A phenylalanine sat in a loop of the target, just ahead of a proline at the start of a helix, with arginines and nonpolar helical side chains nearby. This site belonged to a putative transcriptional regulator from Cyanobacteriota, possibly one domain of it, and the binder was a 90-residue miniprotein. All structures and effects on binding here were computed, not measured, and may be mistaken.

Target sequence: MASEEEAITFAYLRKRANLTQRQIAEAMGVTVGTVSQWETGGQRPRLFPEQIQKLLQILNCSLEEFVEAFRQE

Starting binder: SEEEEIEIAINKFEKFLEGYMSKRKARILKNKMKAAGVTIKELEKIKELFLDWYAQYLAEGGKESEMSPEKWLETFPLIIVNEKKAAMAQ

Co-folded model of the target and the binder:
């Protein structure tokens, strides 16, 4: 069970997968700036179902981890 | 009970689907999710992702050039169902 100090964020999932923001941007067909905004919470991603599926695959994460990383609180 | 809570949650999700698709489509999708063992937490997460997408869809004027709300809600739950089926086959 993850401790409270190890909050699941997009940055955490990306680093765990050993990926750069650019690699995600290229895989997703978006700009590096867009990925940076996802990570800083400056913009919530507007994702189609297939994009969500692809992110789950490249981040190698569960749906629960993914939703927690983008939770609006 | 847990079984009662799951049944309540999935029936509520079916009613939520009826806001965006026909009752027939909502029932079929609900039955597929139930058969695949979609959990209460997964139903909540599917709804959260849809509502995030939907808020932006509305903010941009409801343009359906690439995806309609109905199509989104038909597509993503089936992706989850298929992933759960694949996990059971492992």
């Amino acid at each position: 069970m993850a401790s409270e100090e190890e909050a699941i964020t997009f940055a955490y999932l990306r680093k765990r997968a050993n990926l750069t923001q650019r690699q995600i941007a290229e895989a997703m067909g978006v700009t590096v700036g867009t990925v940076s905004q996802w990570e800083t919470g400056g913009q919530r991603p507007r994702l189609f179902p297939e994009q969500i599926q692809k992110l789950l695959q490249i981040l190698n994460c569960s749906l629960e981890e993914f939703v927690e990383a983008f939770r609006q609180e | 009970s847990e079984e009662e809570e799951i049944e309540i949650a999935i029936n509520k999700f079916e009613k939520f689907l009826e806001g965006y698709m026909s009752k027939r489509k909502a029932r079929i999708l609900k039955n597929k999710m139930k058969a695949a063992g979609v959990t209460i937490k997964e139903l909540e997460k599917i709804k959260e992702l849809f509502l995030d997408w939907y808020a932006q869809y509305l903010a941009e004027g409801g343009k359906e050039s690439e995806m309609s709300p109905e199509k989104w809600l038909e597509t993503f739950p089936l992706i989850i169902v298929n992933e759960k089926k694949a996990a059971m086959a492992q």

The binder's third helix lay against the target's Ile52, Leu63, Phe66 and Val67 and formed salt bridges with Arg44, Arg46 and Arg71. Its fourth helix and the preceding loop gathered around the target's Phe48 and Pro49. Every change was made in the binder, and each candidate was built from and compared with the current lead, initially the starting design.

The first candidate, K45E, L49E and E60A, ranked worse. It could not be placed reliably on the target, so its contacts were unknown. The binder's Lys45 and Leu49 had rested on a nonpolar patch around the target's Val67, where carboxylates would probably be costly to shield from water. The alanine also removed the charge that had paired with the target's Arg46.

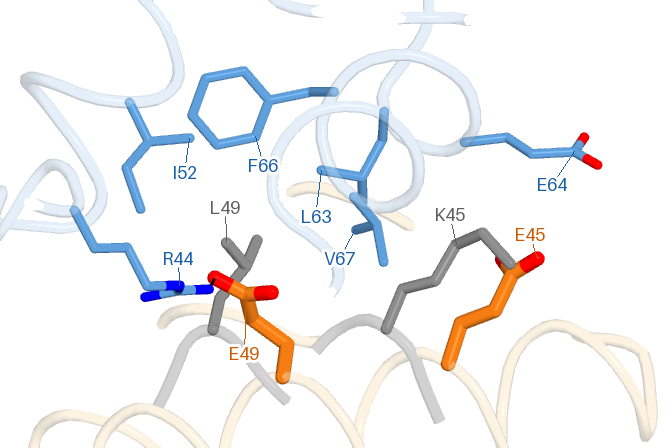
L49E and K45E near the target's Ile52, Leu63, Phe66 and Val67, with old side chains gray, new ones orange and target residues blue. Only one of the repeated predictions is pictured each time, with dashes for its possible hydrogen bonds; a bond that most other predictions lack is treated as absent in the text.

With L49N, Q56E and E60Q, computed binding went down, and the model settled on no dependable arrangement. Asparagine offered a polar amide to the target's Ile52, Phe66 and Val67, a plausible mismatch. The other changes shifted a negative charge one helical turn along the binder beside the target's Arg46, with an effect that could not be separated out.

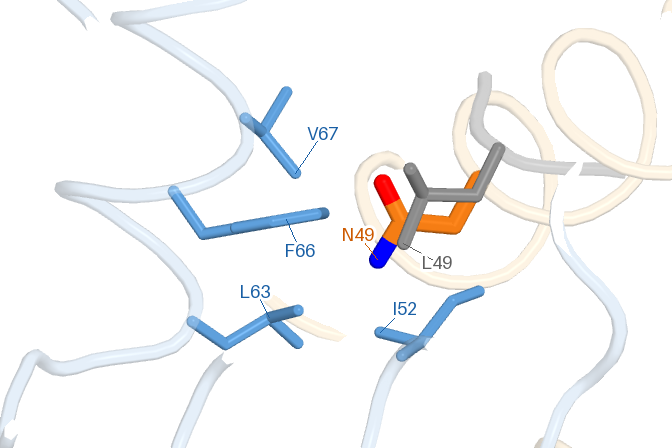
L49N, laid onto the earlier design's pose, with the target's Ile52, Leu63, Phe66 and Val67.

K41A, K45R and L49F together were predicted to be deleterious. The binder's Lys41 had only grazed the target's Glu64. Arginine kept a positive charge at binder position 45, near the target's Arg71, while phenylalanine added bulk at 49. Crowding was possible, but the complex was too uncertain to show it.

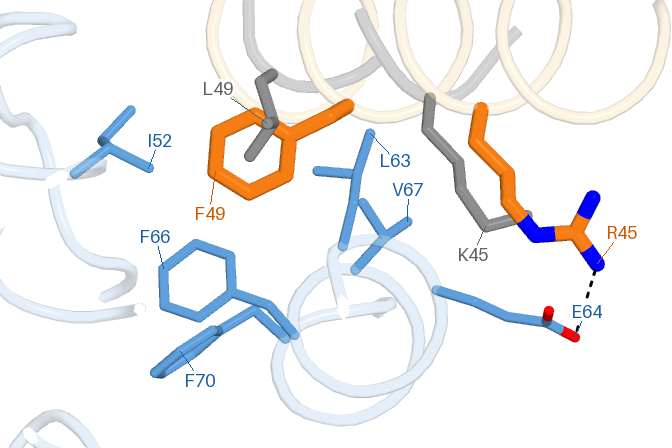
L49F and K45R beside the target's Leu63, Glu64, Phe66, Val67 and Phe70.

The pair K45A and F76L ranked far better and became the current lead. The binder's Ala45 still touched the target's Leu63 and Val67, without placing a positive charge near Arg71. Its Leu76 retained the target's Pro49 and Ile52 but no longer reached Leu63. Elsewhere, the binder's Trp53 left the target's Phe48 for Pro45 and Ile52, and Trp72 lost its hydrogen bond to the backbone of the target's Leu47. Less repulsion and less bulk may have allowed a closer fit, though neither change was tested alone.

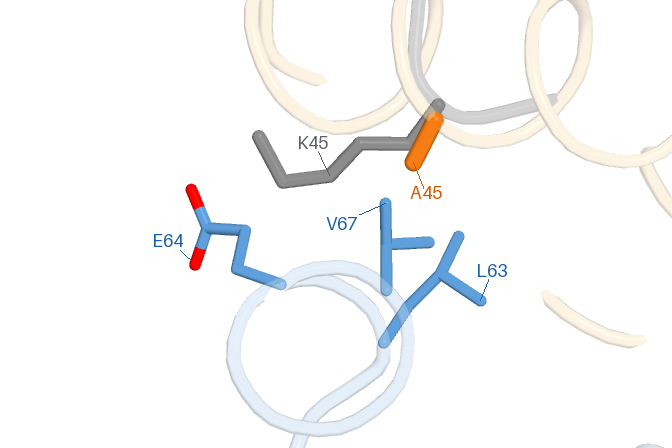
K45A with the target's Leu63, Glu64 and Val67.

E48L with E60A was predicted to be neutral, and the current lead stayed. The binder's Glu48 and Glu60 had formed salt bridges with the target's Arg71 and Arg46, respectively. Both bridges disappeared, leaving leucine brushing the target's Val67 and alanine against Arg46. These charge pairs apparently added little, as is common where water competes for the charges.

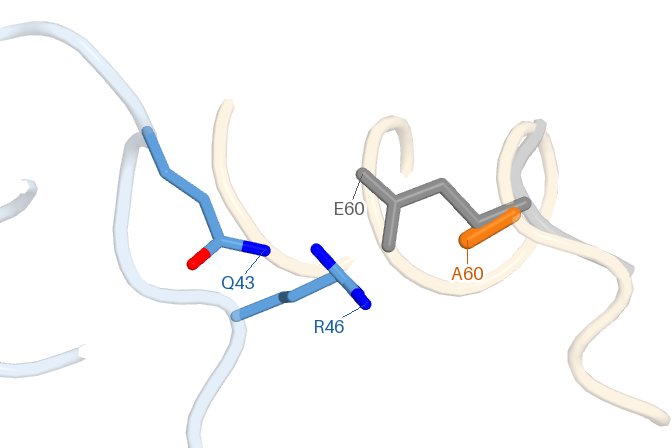
E60A with the target's Gln43 and Arg46.

Computed binding fell steeply for E48Q, Y57L and W72M, and no trustworthy complex emerged. The binder's Tyr57 had lain on the target's Arg46 and Phe48, and its Trp72 on Pro49 and Ile52. Flat aromatic rings suit such surfaces, and leucine and methionine may have covered them poorly. Since the previous candidate had tolerated losing the charge at binder position 48, the missing rings were the likelier cause.

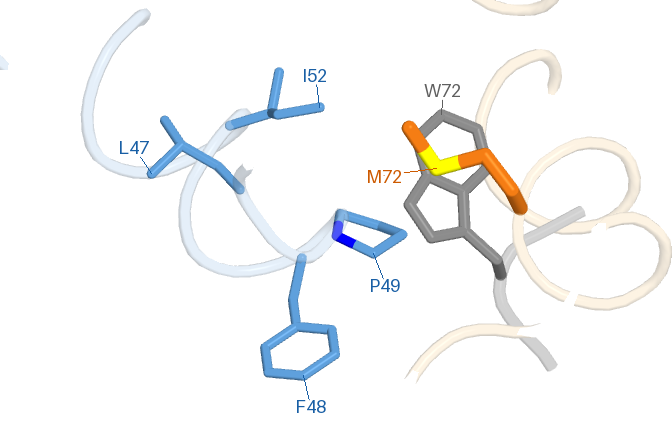
W72M with the target's Leu47, Phe48, Pro49 and Ile52.

A candidate carrying W53Q, E60D and E83Q ranked worse. The binder's Trp53 had hydrogen-bonded to the backbone of the target's Pro45 and nestled among Pro45, Arg46, Leu47, Ile52, Phe66 and Phe70. Glutamine bonded to the backbone at both Pro45 and Leu47 but gave up that packing, which suggested that polar bonds were no substitute for the ring's surface. The binder's Asp60 preserved the salt bridge to the target's Arg46, and its Gln83 made only glancing contacts.

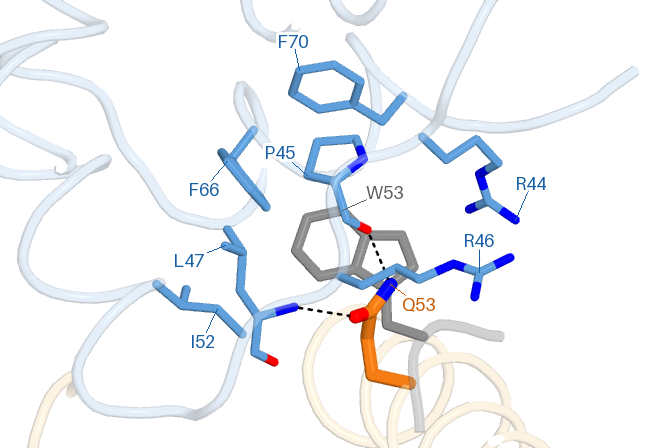
W53Q among the target's Pro45, Arg46, Leu47, Ile52, Phe66 and Phe70.

The combination of W53R and L76M was predicted to be deleterious. The new arginine leaned on the target's Arg44, Leu47 and Phe70 and hydrogen-bonded to the Phe70 backbone, but it brought a like charge close to Arg44. The binder's Met76 kept the leucine's partners, the target's Pro49 and Ile52. Repulsion and the loss of tryptophan packing therefore seemed the more probable explanation.

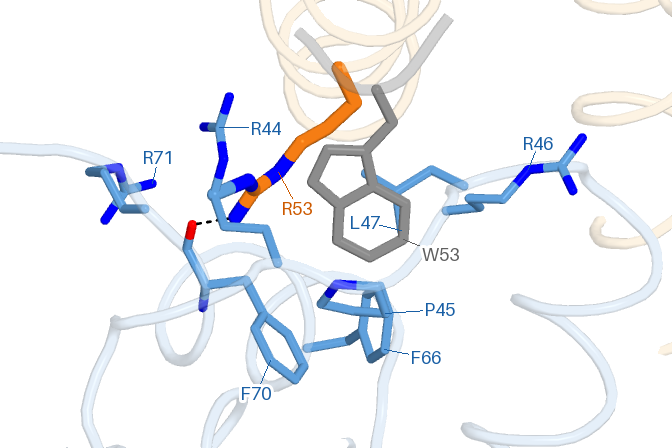
W53R with the target's Arg44, Pro45, Leu47, Phe66, Phe70 and Arg71.

L49I and E83G lowered computed binding. Isoleucine met the same target residues as leucine, Phe66 and Val67, while glycine surrendered only a faint contact with the target's Gln53. The binder's Glu42 and Trp53 also slipped off the target's Leu63 and Arg46, respectively. The contacts offered no clear explanation, although glycine and β-branched side chains both favor helices less than the residues they replaced.

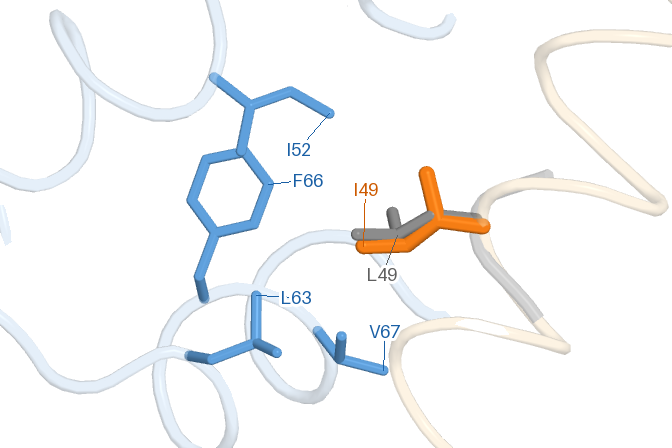
L49I with the target's Ile52, Leu63, Phe66 and Val67.

Next came Q56F, W72E and T75N, which ranked far worse. The binding mode was left unresolved. In the current lead, the binder's Trp72 and Thr75 both touched the target's Pro49, and trading a large ring for a carboxylate probably suited that nonpolar surface badly. Phenylalanine also replaced the glutamine lying on the target's Arg46, with unknown effect.

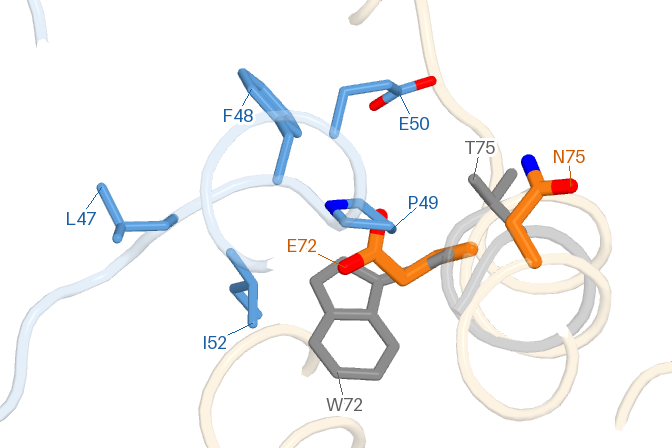
W72E and T75N around the target's Phe48, Pro49, Glu50 and Ile52.

Computed binding declined with E42Q, E48A and D52N. The binder's Gln42 only skimmed the target's Leu63 and Glu64, whereas glutamate had rested on Leu63. Its Ala48 and Asn52 made no lasting contact, so the salt bridges to the target's Arg71 and Arg44 vanished, and its Leu49 left the target's Phe66. Several small losses along the third helix may have added up.

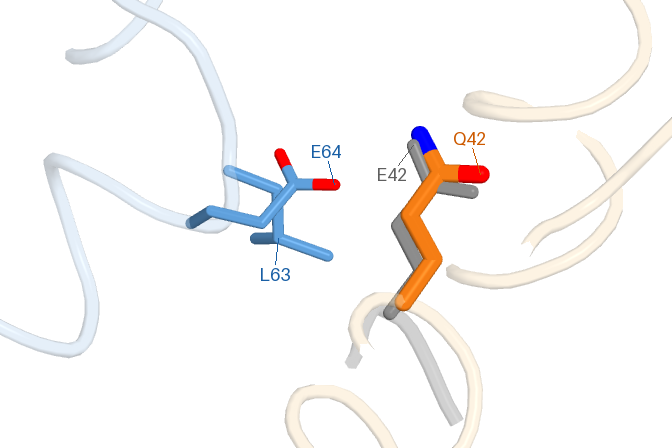
E42Q with the target's Leu63 and Glu64.

E42L, I46V and Y57R were predicted to be strongly deleterious. The binder's Leu42 and Val46 met the target's Leu63 much as their predecessors had. Its Arg57, however, lost the tyrosine's hold on the target's Arg46 and Phe48, and Trp53 came away from the target's Pro45 and Arg46. A positive side chain was plausibly unwelcome beside this arginine-rich loop, and new contacts from the binder's Glu83 to the target's Leu63 did not compensate.

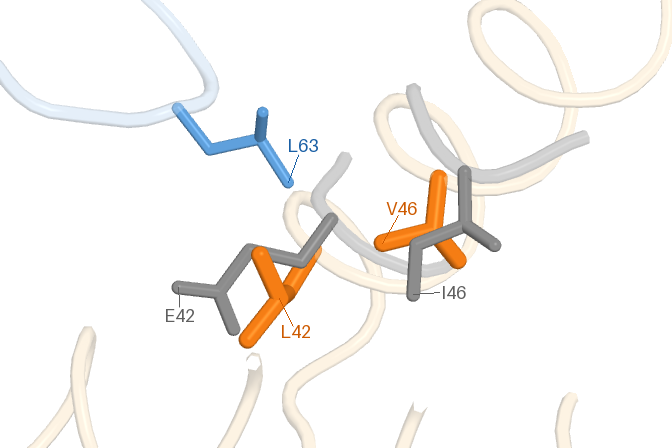
E42L and I46V beside the target's Leu63.

For Q56I with L76R, computed binding dropped sharply, and the binder found no convincing position. Its Leu76 had covered the target's Pro49 and Ile52, where an arginine would press a charge against hydrocarbon. Isoleucine also removed the amide beside the target's Arg46, so either change could have contributed.

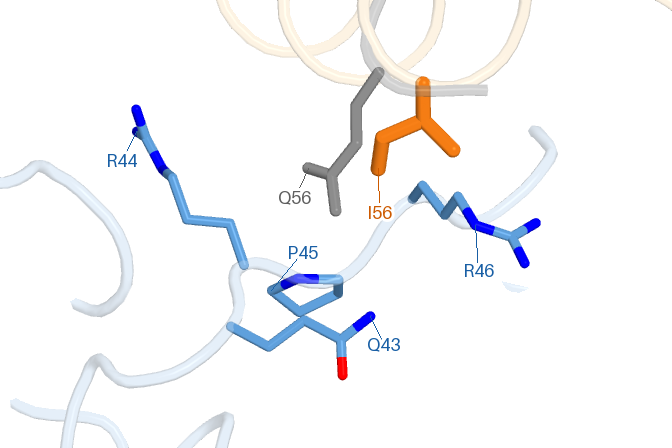
Q56I, laid onto the earlier design's pose, with the target's Gln43, Arg44, Pro45 and Arg46.

The L49F and W53I candidate ranked much worse. It enlarged the side chain facing the target's Phe66 and Val67 and shrank its neighbor one turn away, removing the ring nitrogen that had bonded to the target's Pro45 backbone. Without a reliable model of the complex, the inference was only that nonpolar character could not make up for altered shape.

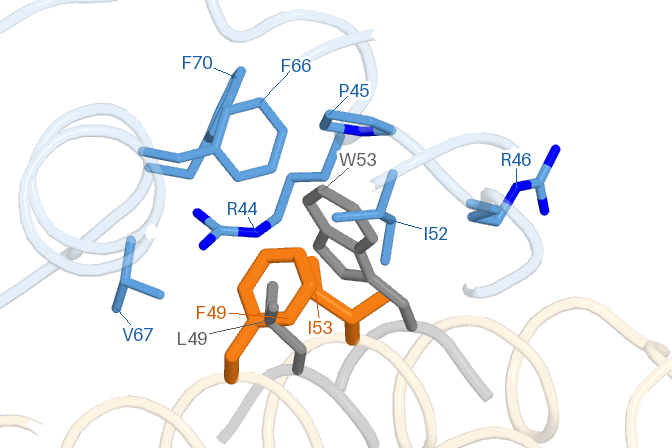
W53I and L49F with the target's Pro45, Arg46, Ile52, Phe66, Val67 and Phe70.

G19K, L58E and T75E were predicted to be beneficial, and all were carried into the current lead. Binder positions 19 and 58 had no stable contact with the target before or after, and Glu75 lay on the target's Pro49 as threonine had. The binder's Gln56 gained a hydrogen bond to the target's Arg46, and its Met67 returned to Pro49. Its Trp53 moved onto the target's Phe48 and off Pro45, Arg46 and Leu47. The benefit may have been indirect, since lysine and glutamate favor helices more than glycine and threonine do.

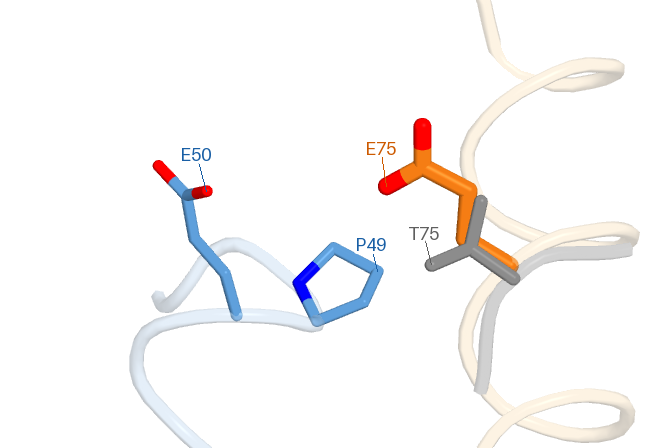
T75E with the target's Pro49 and Glu50.

Computed binding went up with L49A, D52N and N82K, making this the current lead. The binder's Ala49 just grazed the target's Val67, giving up leucine's packing on Ile52 and Phe66. Its Asn52 hydrogen-bonded to the target's Arg44, while Lys82 made no persistent contact. The binder's Ala45, Trp72 and Ile79 gained the target's Glu64, Phe48 and Glu50, respectively, although Trp53, Leu76 and Ile80 lost contacts. A smaller side chain at 49 may have let the helices reseat. D52N had also appeared in a candidate that ranked worse, so its value probably depended on its neighbors.

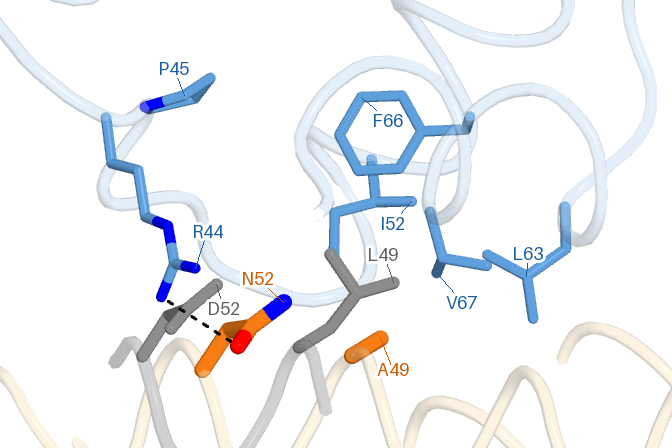
L49A and D52N with the target's Arg44, Ile52, Leu63, Phe66 and Val67.

The set A45V, N52S and W72Q was predicted to be highly deleterious. Valine added a contact with the target's Val67, and serine kept the hydrogen bond to Arg44 while losing the packing there. The binder's Trp72 had covered the target's Phe48, Pro49 and Ile52 and bonded to the Leu47 backbone, whereas glutamine retained only Pro49. That loss was the most evident explanation, in keeping with the other replacements of this tryptophan.

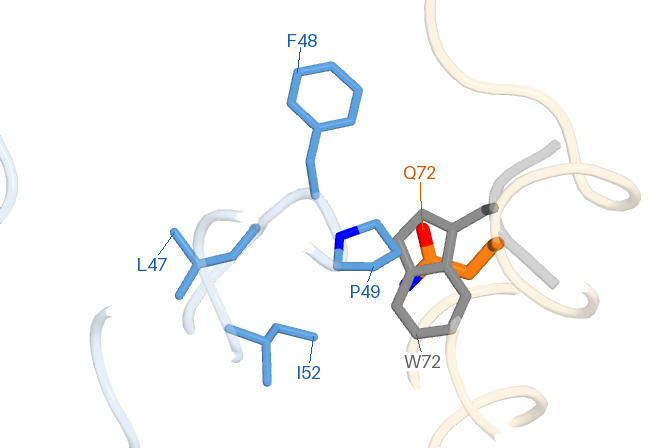
W72Q with the target's Leu47, Phe48, Pro49 and Ile52.

The best design overall carried G19K, K45A, L49A, D52N, L58E, T75E, F76L and N82K. It ranked far better than the start, and its interface was modelled with confidence.

Final binder: SEEEEIEIAINKFEKFLEKYMSKRKARILKNKMKAAGVTIKELEAIKEAFLNWYAQYEAEGGKESEMSPEKWLEELPLIIVKEKKAAMAQ

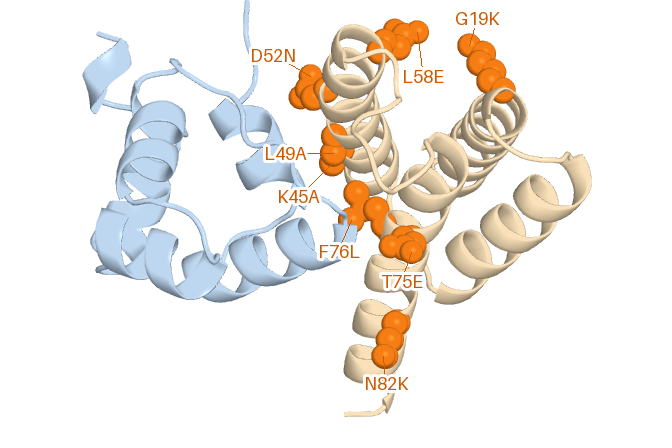
The final complex, with the target pale blue, the binder pale orange and side chains that differ from the start as orange spheres.

The predictions favored a binder that wrapped the target's Phe48 and Pro49 in nonpolar side chains. On the binder, that meant tryptophan at 72, also bonding to the target's Leu47 backbone, supported by Met67, Leu76 and Ile79. Trp53 and Tyr57 also seemed worth keeping: every candidate replacing either ranked worse, although neither held a clear contact in the final model. Facing the target's Leu63 and Val67, the predictions preferred alanines at binder positions 45 and 49. Polar residues suited the target's arginines, with the binder's Asn52 at Arg44 and Gln56 at Arg46, while the salt bridges from Glu48 and Glu60 appeared dispensable.

Because the changes came in groups, each preference remained an inference. The predictions argued against charge or bulk at binder positions 45 and 49, against arginine at 53, 57 or 76, and most consistently against giving up the tryptophan at 72.